Client: Which surface does this nanobody cover on its target, the CENP-V/GFA domain-containing protein from Dothideomycetes?

Target: MGKGSCYCGKVSFTYEGEPLNKAICHCTDCQKISGSAYTTNIIVPVEGFNISGTPKKYSAKAATGREVTTVFCGDCGSPLWREGEMSKDTLVVRAGSLDDKGALTAAKPLAEVYTNDRAGWLGEQEGTKQFPEMF

Starting nanobody: EVQLVESGGGLVQPGGSLRLSCVGSGRFDDYIAQGWYRQAPGQEPEFLARIAWIGGTQYADSVKGRFTISRDLAKSTVYLQMDYLKPEDTAVYYCNAIESKDKTEAWGQGTQVTVSS

Consultant: It covers several strands and the loops beside them, including the target's C-terminal stretch from Lys129 to Phe135 and a loop carrying Met86. Numbering runs sequentially along each chain, without an antibody scheme. Every structure and binding effect here is calculated, and none is measured.

Client: Our first template is the starting nanobody. What if we change its alanine 52 to serine, isoleucine 54 to phenylalanine and lysine 103 to glycine?

Consultant: In CDR2, Ala52 rests against the target's Met134 and Phe135, and Ile54 against Met86, Val113 and Met134. Lys103, in CDR3, grazes Glu133 and Phe135. This candidate is predicted to bind worse, so the template stays. It has no reliable pose, leaving its contacts unknown, but serine may be too polar for these greasy neighbours, or phenylalanine the wrong shape.

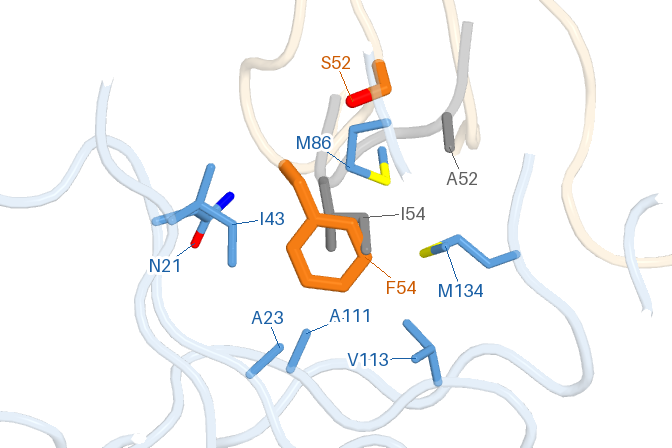
Isoleucine 54 to phenylalanine and alanine 52 to serine near the target's Met86, Val113 and Met134, with old side chains gray, new ones orange and target residues blue. In every panel, a dashed line is a polar contact in that particular model; the text counts only contacts that most of the models share.

Client: How about aspartate 29 to alanine, isoleucine 54 to valine and glycine 56 to serine?

Consultant: Asp29, in CDR1, lies against the target's Lys129 and makes a backbone hydrogen bond with it. Ile54 fills its hydrophobic patch, while Gly56 brushes Met86 and Phe135. The changes are expected to reduce affinity greatly. The placement is uncertain, though trimming two contacting side chains could cost packing.

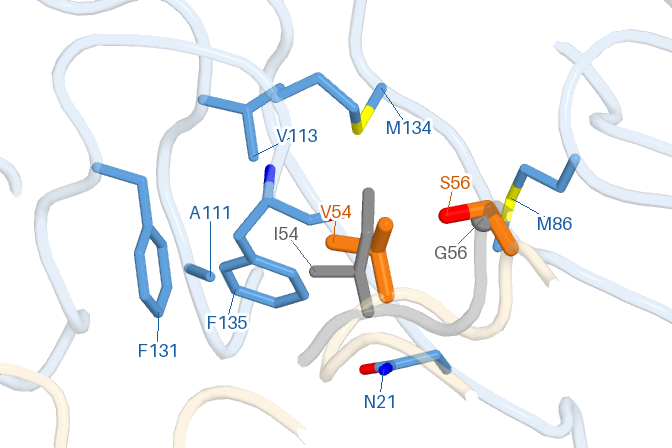
Isoleucine 54 to valine and glycine 56 to serine near the target's Met86, Val113 and Phe135.

Client: And tyrosine 31 to valine with lysine 103 to tyrosine?

Consultant: Both are peripheral, with Tyr31 skimming the target's Phe131 and Lys103 skimming Glu133 and Phe135. The pair is predicted to bind worse. No dependable pose emerges, and such faint original contacts don't explain the loss.

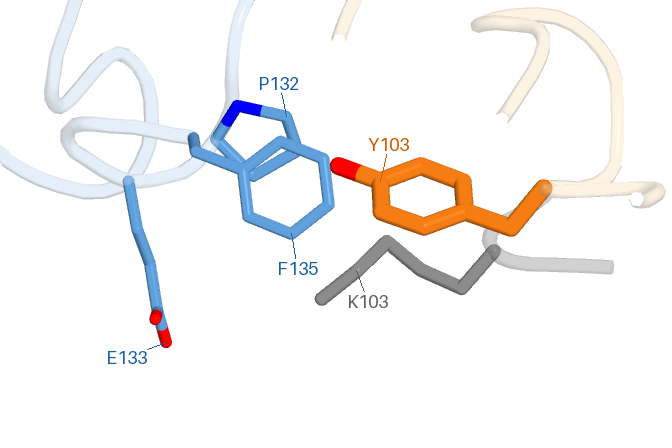
Lysine 103 to tyrosine beside the target's Pro132, Glu133 and Phe135.

Client: What about aspartate 29 to tyrosine and arginine 50 to glutamine?

Consultant: Asp29 meets the target's Lys129, and Arg50 lies against Phe135. Together these changes are expected to reduce affinity. The pose is unresolved, but plausible costs are the negative charge lost near lysine and the arginine lost beside an aromatic ring.

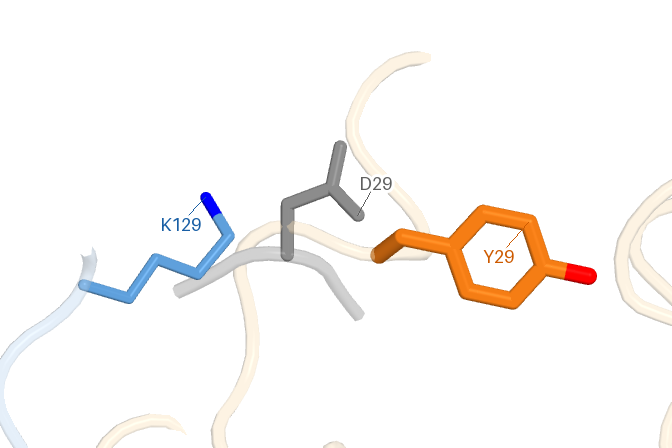
Aspartate 29 to tyrosine beside the target's Lys129.

Client: Suppose we take isoleucine 54 to arginine, glycine 55 to glutamine and serine 100 to valine?

Consultant: Ile54 sits among the target's methionines, Gly55 grazes Met86, and Ser100 touches Phe131. This candidate is predicted to bind much worse. Its position is unclear, although a charge in that hydrophobic patch is a reasonable suspect.

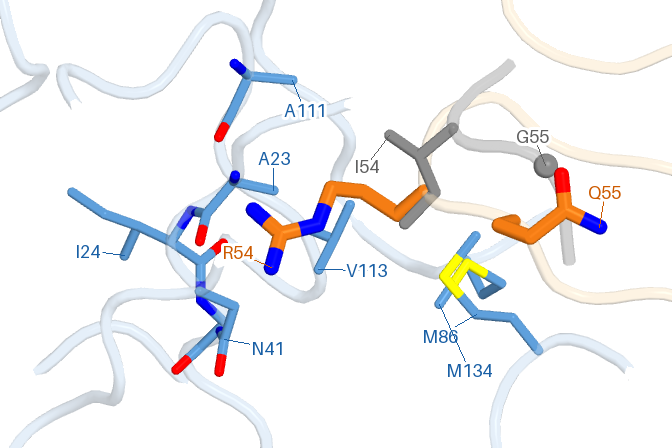
Isoleucine 54 to arginine and glycine 55 to glutamine, overlaid on the template's pose near the target's Ala23, Met86 and Val113.

Client: What happens with isoleucine 32 to phenylalanine, isoleucine 51 to methionine and isoleucine 54 to tyrosine?

Consultant: Ile32 nestles against the target's Phe131, Met134 and Phe135. Ile51 has only a glancing contact with Phe135, and Ile54 meets Met86, Val113 and Met134. A large reduction in affinity is expected. Without a trustworthy pose, I can only suggest that rigid rings fit poorly where the isoleucines sit.

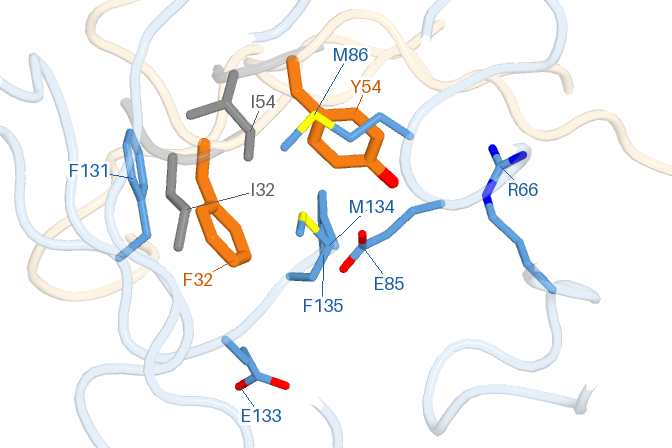
Isoleucine 54 to tyrosine and isoleucine 32 to phenylalanine near the target's Met86, Phe131 and Met134.

Client: And isoleucine 54 to phenylalanine with threonine 57 to lysine?

Consultant: Alongside Ile54's packing, Thr57 hydrogen bonds to the target's Arg66 through both backbone and side chain, and pairs backbones with Met86. The candidate is predicted to bind far worse. Its contacts cannot be assigned, but lysine could repel Arg66 while the ring disturbs the packing.

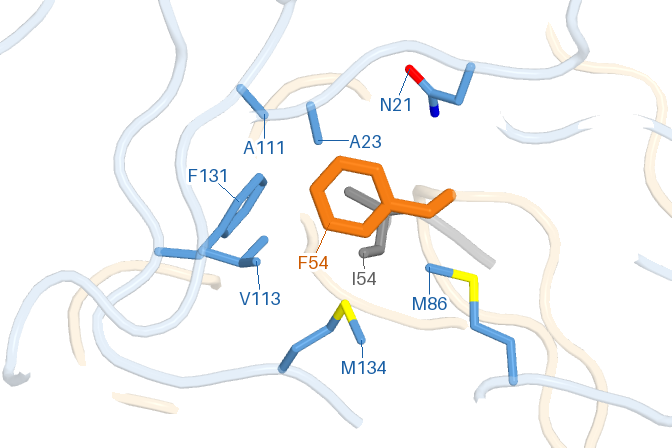
Isoleucine 54 to phenylalanine near the target's Met86, Val113 and Met134.

Client: How does tryptophan 53 to glutamine fare with threonine 57 to valine?

Consultant: Trp53 spreads across the target's Leu110, Ala111, Lys129 and Phe131, while Thr57 bonds to Arg66 and Met86. This pair is expected to reduce affinity sharply. No convincing pose results, and removing the broad aromatic surface is a likely cause.

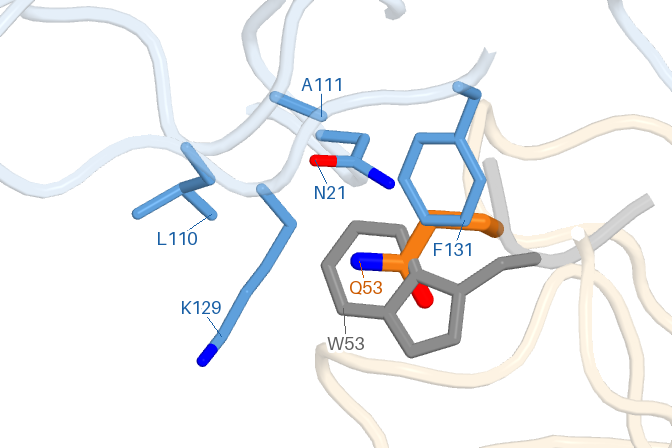
Tryptophan 53 to glutamine near the target's Leu110, Ala111, Lys129 and Phe131.

Client: What of tyrosine 31 to phenylalanine, isoleucine 54 to leucine and threonine 57 to lysine?

Consultant: Tyr31 brushes the target's Phe131, Ile54 occupies the patch around Val113, and Thr57 bonds to Arg66 and Met86. The combination is predicted to bind worse, with no settled pose. Leucine keeps the hydrophobicity but branches differently, so either shape or the added charge could matter.

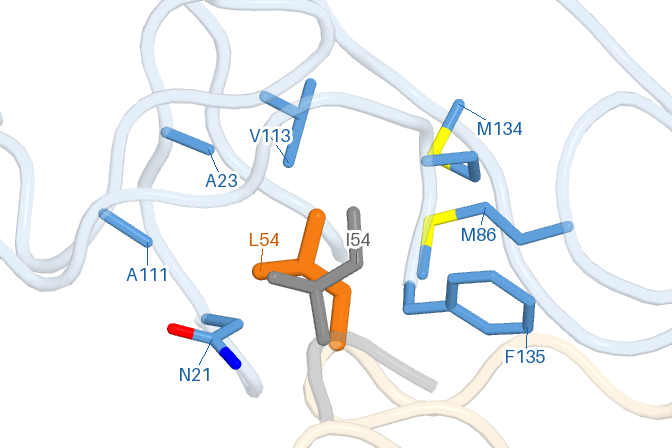
Isoleucine 54 to leucine near the target's Met86, Val113 and Met134.

Client: And isoleucine 54 to threonine with threonine 57 to tyrosine?

Consultant: These residues flank the target's Met86, one packing against it and the other bonding to its backbone. Affinity is expected to fall steeply, so the starting nanobody remains the template. The pose is doubtful, but threonine presumably offers too little hydrophobic surface, and tyrosine may crowd Arg66.

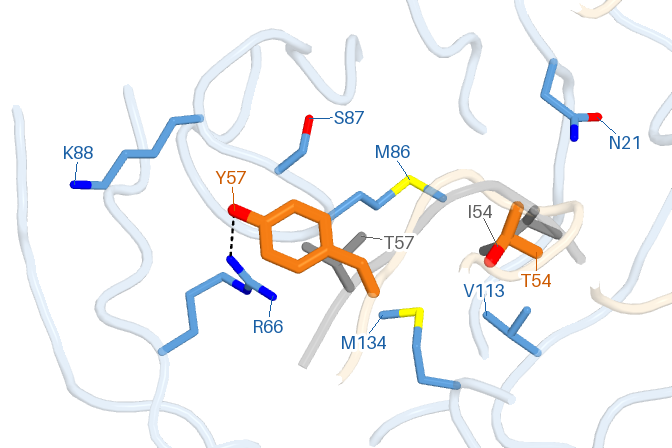
Isoleucine 54 to threonine and threonine 57 to tyrosine near the target's Arg66, Met86 and Val113.

Client: What about isoleucine 32 to valine, glycine 56 to tryptophan and serine 100 to tyrosine?

Consultant: Ile32 contacts the target's Phe131, Met134 and Phe135, Gly56 skims Met86 and Phe135, and Ser100 touches Phe131. This candidate is predicted to bind much better and becomes the template.

Trp56 spans the target's Thr64, Arg66, Met86, Met134 and Phe135, and hydrogen bonds to the Glu85 backbone. Tyr100 lies against Lys129 and Phe131 and bonds to the Gln130 backbone. Val32 keeps both phenylalanines but loses Met134. The binder's Ile54 trades Val113 and Met134 for Ile43, and its Thr57 loses the side-chain bond to Arg66. The new rings probably help by covering open surface while supplying hydrogen bonds, though no change is isolated.

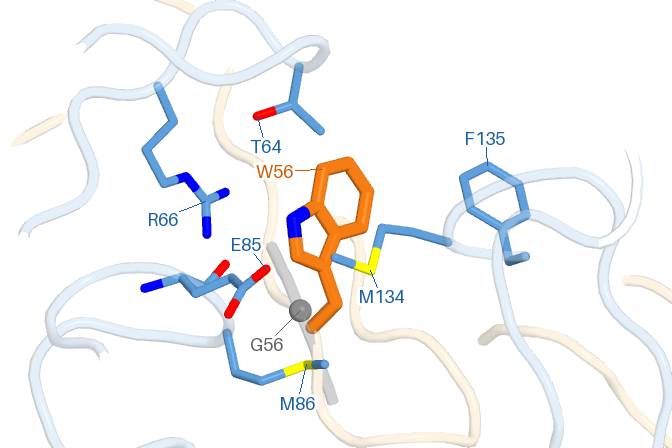
Glycine 56 to tryptophan among the target's Arg66, Glu85, Met86, Met134 and Phe135.

Client: From there, what about phenylalanine 28 to arginine, tryptophan 53 to phenylalanine and threonine 57 to valine?

Consultant: Phe28 has no lasting target contact. Trp53 covers the target's Leu110, Ala111, Lys129 and Phe131, and Thr57 bonds to Arg66 and Met86. These changes are expected to enhance affinity, and all carry forward.

Phe53 keeps the same packing partners and gains a backbone hydrogen bond with the target's Asn21, as Ile54 loses one. Val57 retains the backbone bonds and leans on Ser87, while Arg28 finds no stable partner. A smaller ring seems sufficient at 53, and the hydroxyl dispensable at 57.

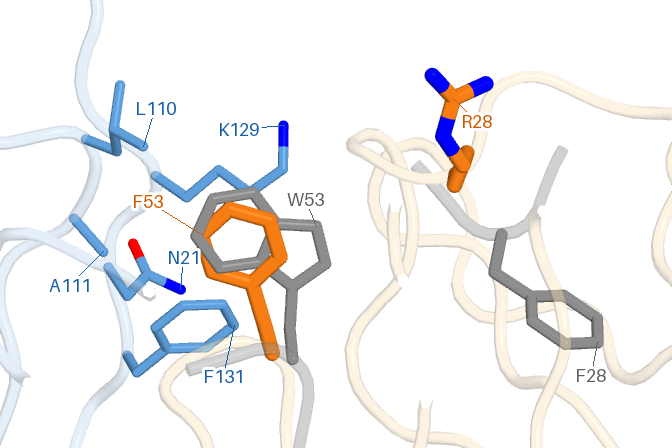
Tryptophan 53 to phenylalanine, made with phenylalanine 28 to arginine, near the target's Asn21, Leu110 and Phe131.

Client: How about isoleucine 54 to tryptophan, glycine 55 to methionine and valine 57 to glutamate?

Consultant: In this template Ile54 again meets the target's Met86, Val113 and Met134. Gly55 grazes Met86, and Val57 holds Arg66, Met86 and Ser87. The candidate is predicted to bind worse and is set aside. Yet Trp54 adds the target's Ala23 and Ile43, Met55 reaches Leu20 and Ile43, and Glu57 keeps valine's contacts. Those contacts don't explain the loss, though the added bulk might strain the loop.

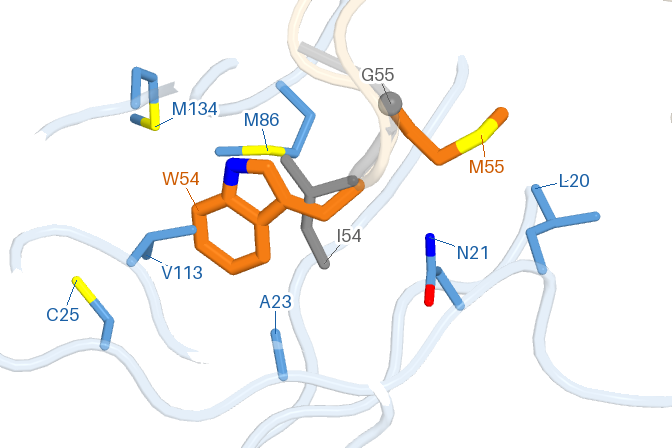
Isoleucine 54 to tryptophan and glycine 55 to methionine near the target's Leu20, Ala23 and Met86.

Client: And alanine 52 to valine with lysine 103 to arginine?

Consultant: Ala52 now rests on the target's Phe135, and Lys103 has no persistent partner. This pair is predicted to bind better, giving a new template. Val52 stays against Phe135, perhaps more snugly, while Arg103 brushes Phe131, Pro132 and Phe135. Elsewhere, the binder's Arg28 bonds to the target's Leu20 backbone and Asp29 settles against Lys129, so part of the benefit may be indirect.

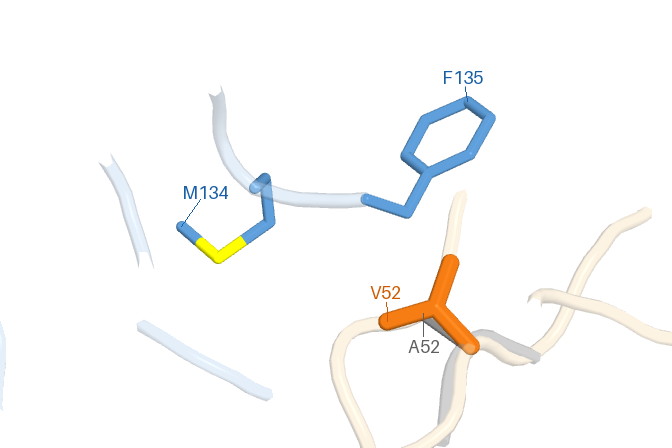
Alanine 52 to valine beside the target's Met134 and Phe135.

Client: What happens with aspartate 29 to phenylalanine, phenylalanine 53 to tryptophan and valine 57 to lysine?

Consultant: Asp29 holds the target's Lys129, Phe53 covers the patch around Leu110, and Val57 meets Arg66, Met86 and Ser87. The changes are expected to reduce affinity, leaving the template as it is. Trp53 adds packing with the target's Asn21, and Lys57 preserves the backbone bonds. Phe29 loses its hold, however, and Arg28 releases Leu20. That disruption of CDR1 may outweigh a new salt bridge between the binder's Asp30 and the target's Lys129.

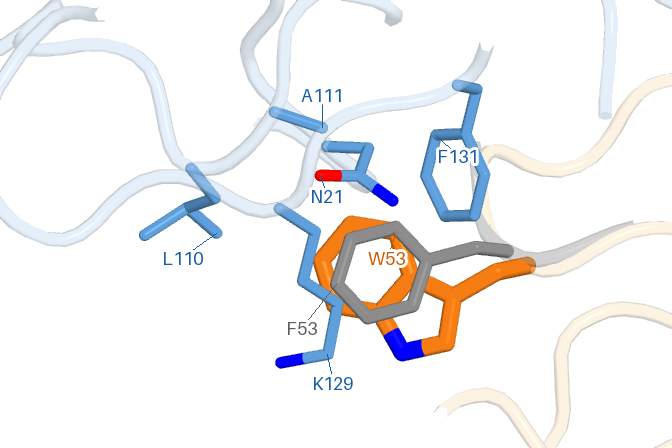
Phenylalanine 53 to tryptophan near the target's Asn21, Leu110, Lys129 and Phe131.

Client: And aspartate 29 to proline, valine 52 to leucine and arginine 103 to glutamate?

Consultant: Asp29 bonds to the target's Lys129, Val52 touches Phe135, and Arg103 skims Phe131, Pro132 and Phe135. This candidate is predicted to bind far worse and has no credible pose. Proline could distort CDR1, leucine could be too long, and glutamate reverses a charge near the target's acidic end.

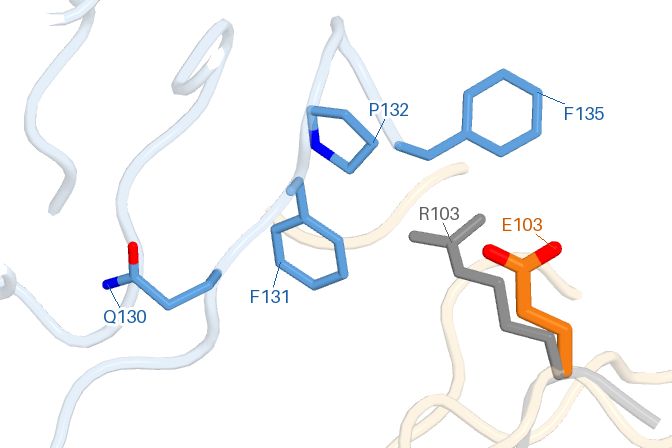
Arginine 103 to glutamate, overlaid on the template's pose near the target's Phe131, Pro132 and Phe135.

Client: What about aspartate 29 to glycine, glutamine 58 to phenylalanine and tyrosine 100 to tryptophan?

Consultant: Asp29 and Tyr100 both contact the target's Lys129, with Tyr100 also touching Phe131 and bonding to the Gln130 backbone. Gln58 grazes Arg66. A large drop in affinity is expected. Gly29 keeps only its backbone bond, and Trp100 packs but loses the bond to Gln130. Phe58 reaches the target's Arg66, Met86 and Met134, while Ile54 loses both methionines and Trp56 loses Arg66. The new ring may be displacing useful neighbours.

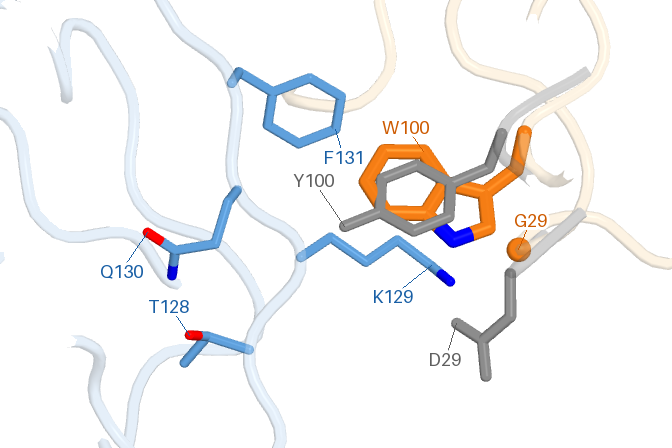
Tyrosine 100 to tryptophan and aspartate 29 to glycine near the target's Lys129, Gln130 and Phe131.

Client: And arginine 28 to glutamine, glycine 55 to asparagine and isoleucine 98 to arginine?

Consultant: Arg28 bonds to the target's Leu20 backbone, Gly55 brushes Asn21 and Met86, and Ile98 has no regular target contact. The candidate is predicted to bind much worse. Its pose is indeterminate, but glutamine may fall short of Leu20, and CDR2 may need glycine's flexibility.

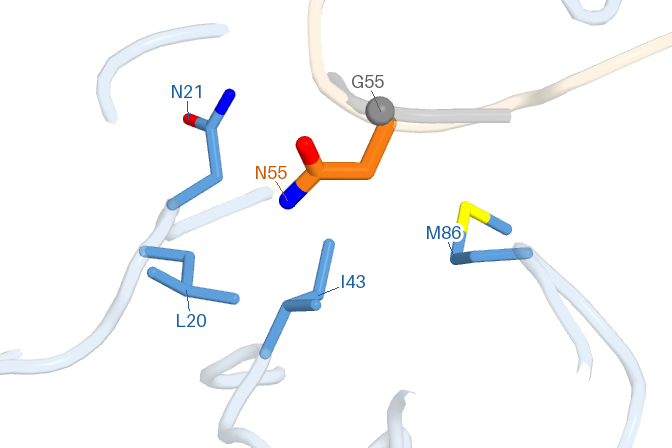
Glycine 55 to asparagine, overlaid on the template's pose near the target's Leu20, Asn21, Ile43 and Met86.

Client: Which design comes out best overall?

Consultant: The standing template, carrying Arg28, Val32, Val52, Phe53, Trp56, Val57, Tyr100 and Arg103. It has a confidently modelled interface and is predicted to bind far better than the start.

Final nanobody: EVQLVESGGGLVQPGGSLRLSCVGSGRRDDYVAQGWYRQAPGQEPEFLARIVFIGWVQYADSVKGRFTISRDLAKSTVYLQMDYLKPEDTAVYYCNAIEYKDRTEAWGQGTQVTVSS

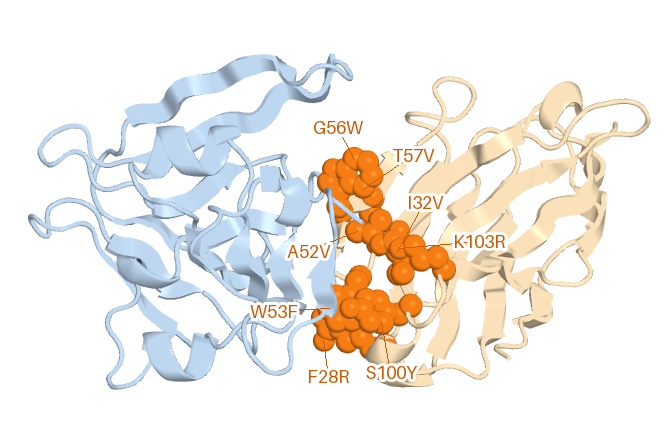
The final complex, with the target pale blue, the binder pale orange and side chains that differ from the start as orange spheres.

Client: So what does this target want from a binder?

Consultant: The predictions favor a hydrophobic CDR2, with a ring at 53 over the target's Leu110 and Phe131, isoleucine at 54 against Met86 and Val113, and tryptophan at 56 bridging Met86 and Phe135. Binder position 57 works largely through backbone bonds and accommodates valine. Compact valines at 32 and 52 join Arg50 around the target's Phe135. At the edges, Asp29 and Tyr100 hold the target's Lys129 region, and Arg28 reaches Leu20.

They disfavor replacing the binder's Asp29, Ile54 or Gly55, a polar residue at 53, lysine at 57 and crowding at 58. Since changes always come in groups, these are patterns, and no single residue has a proven effect.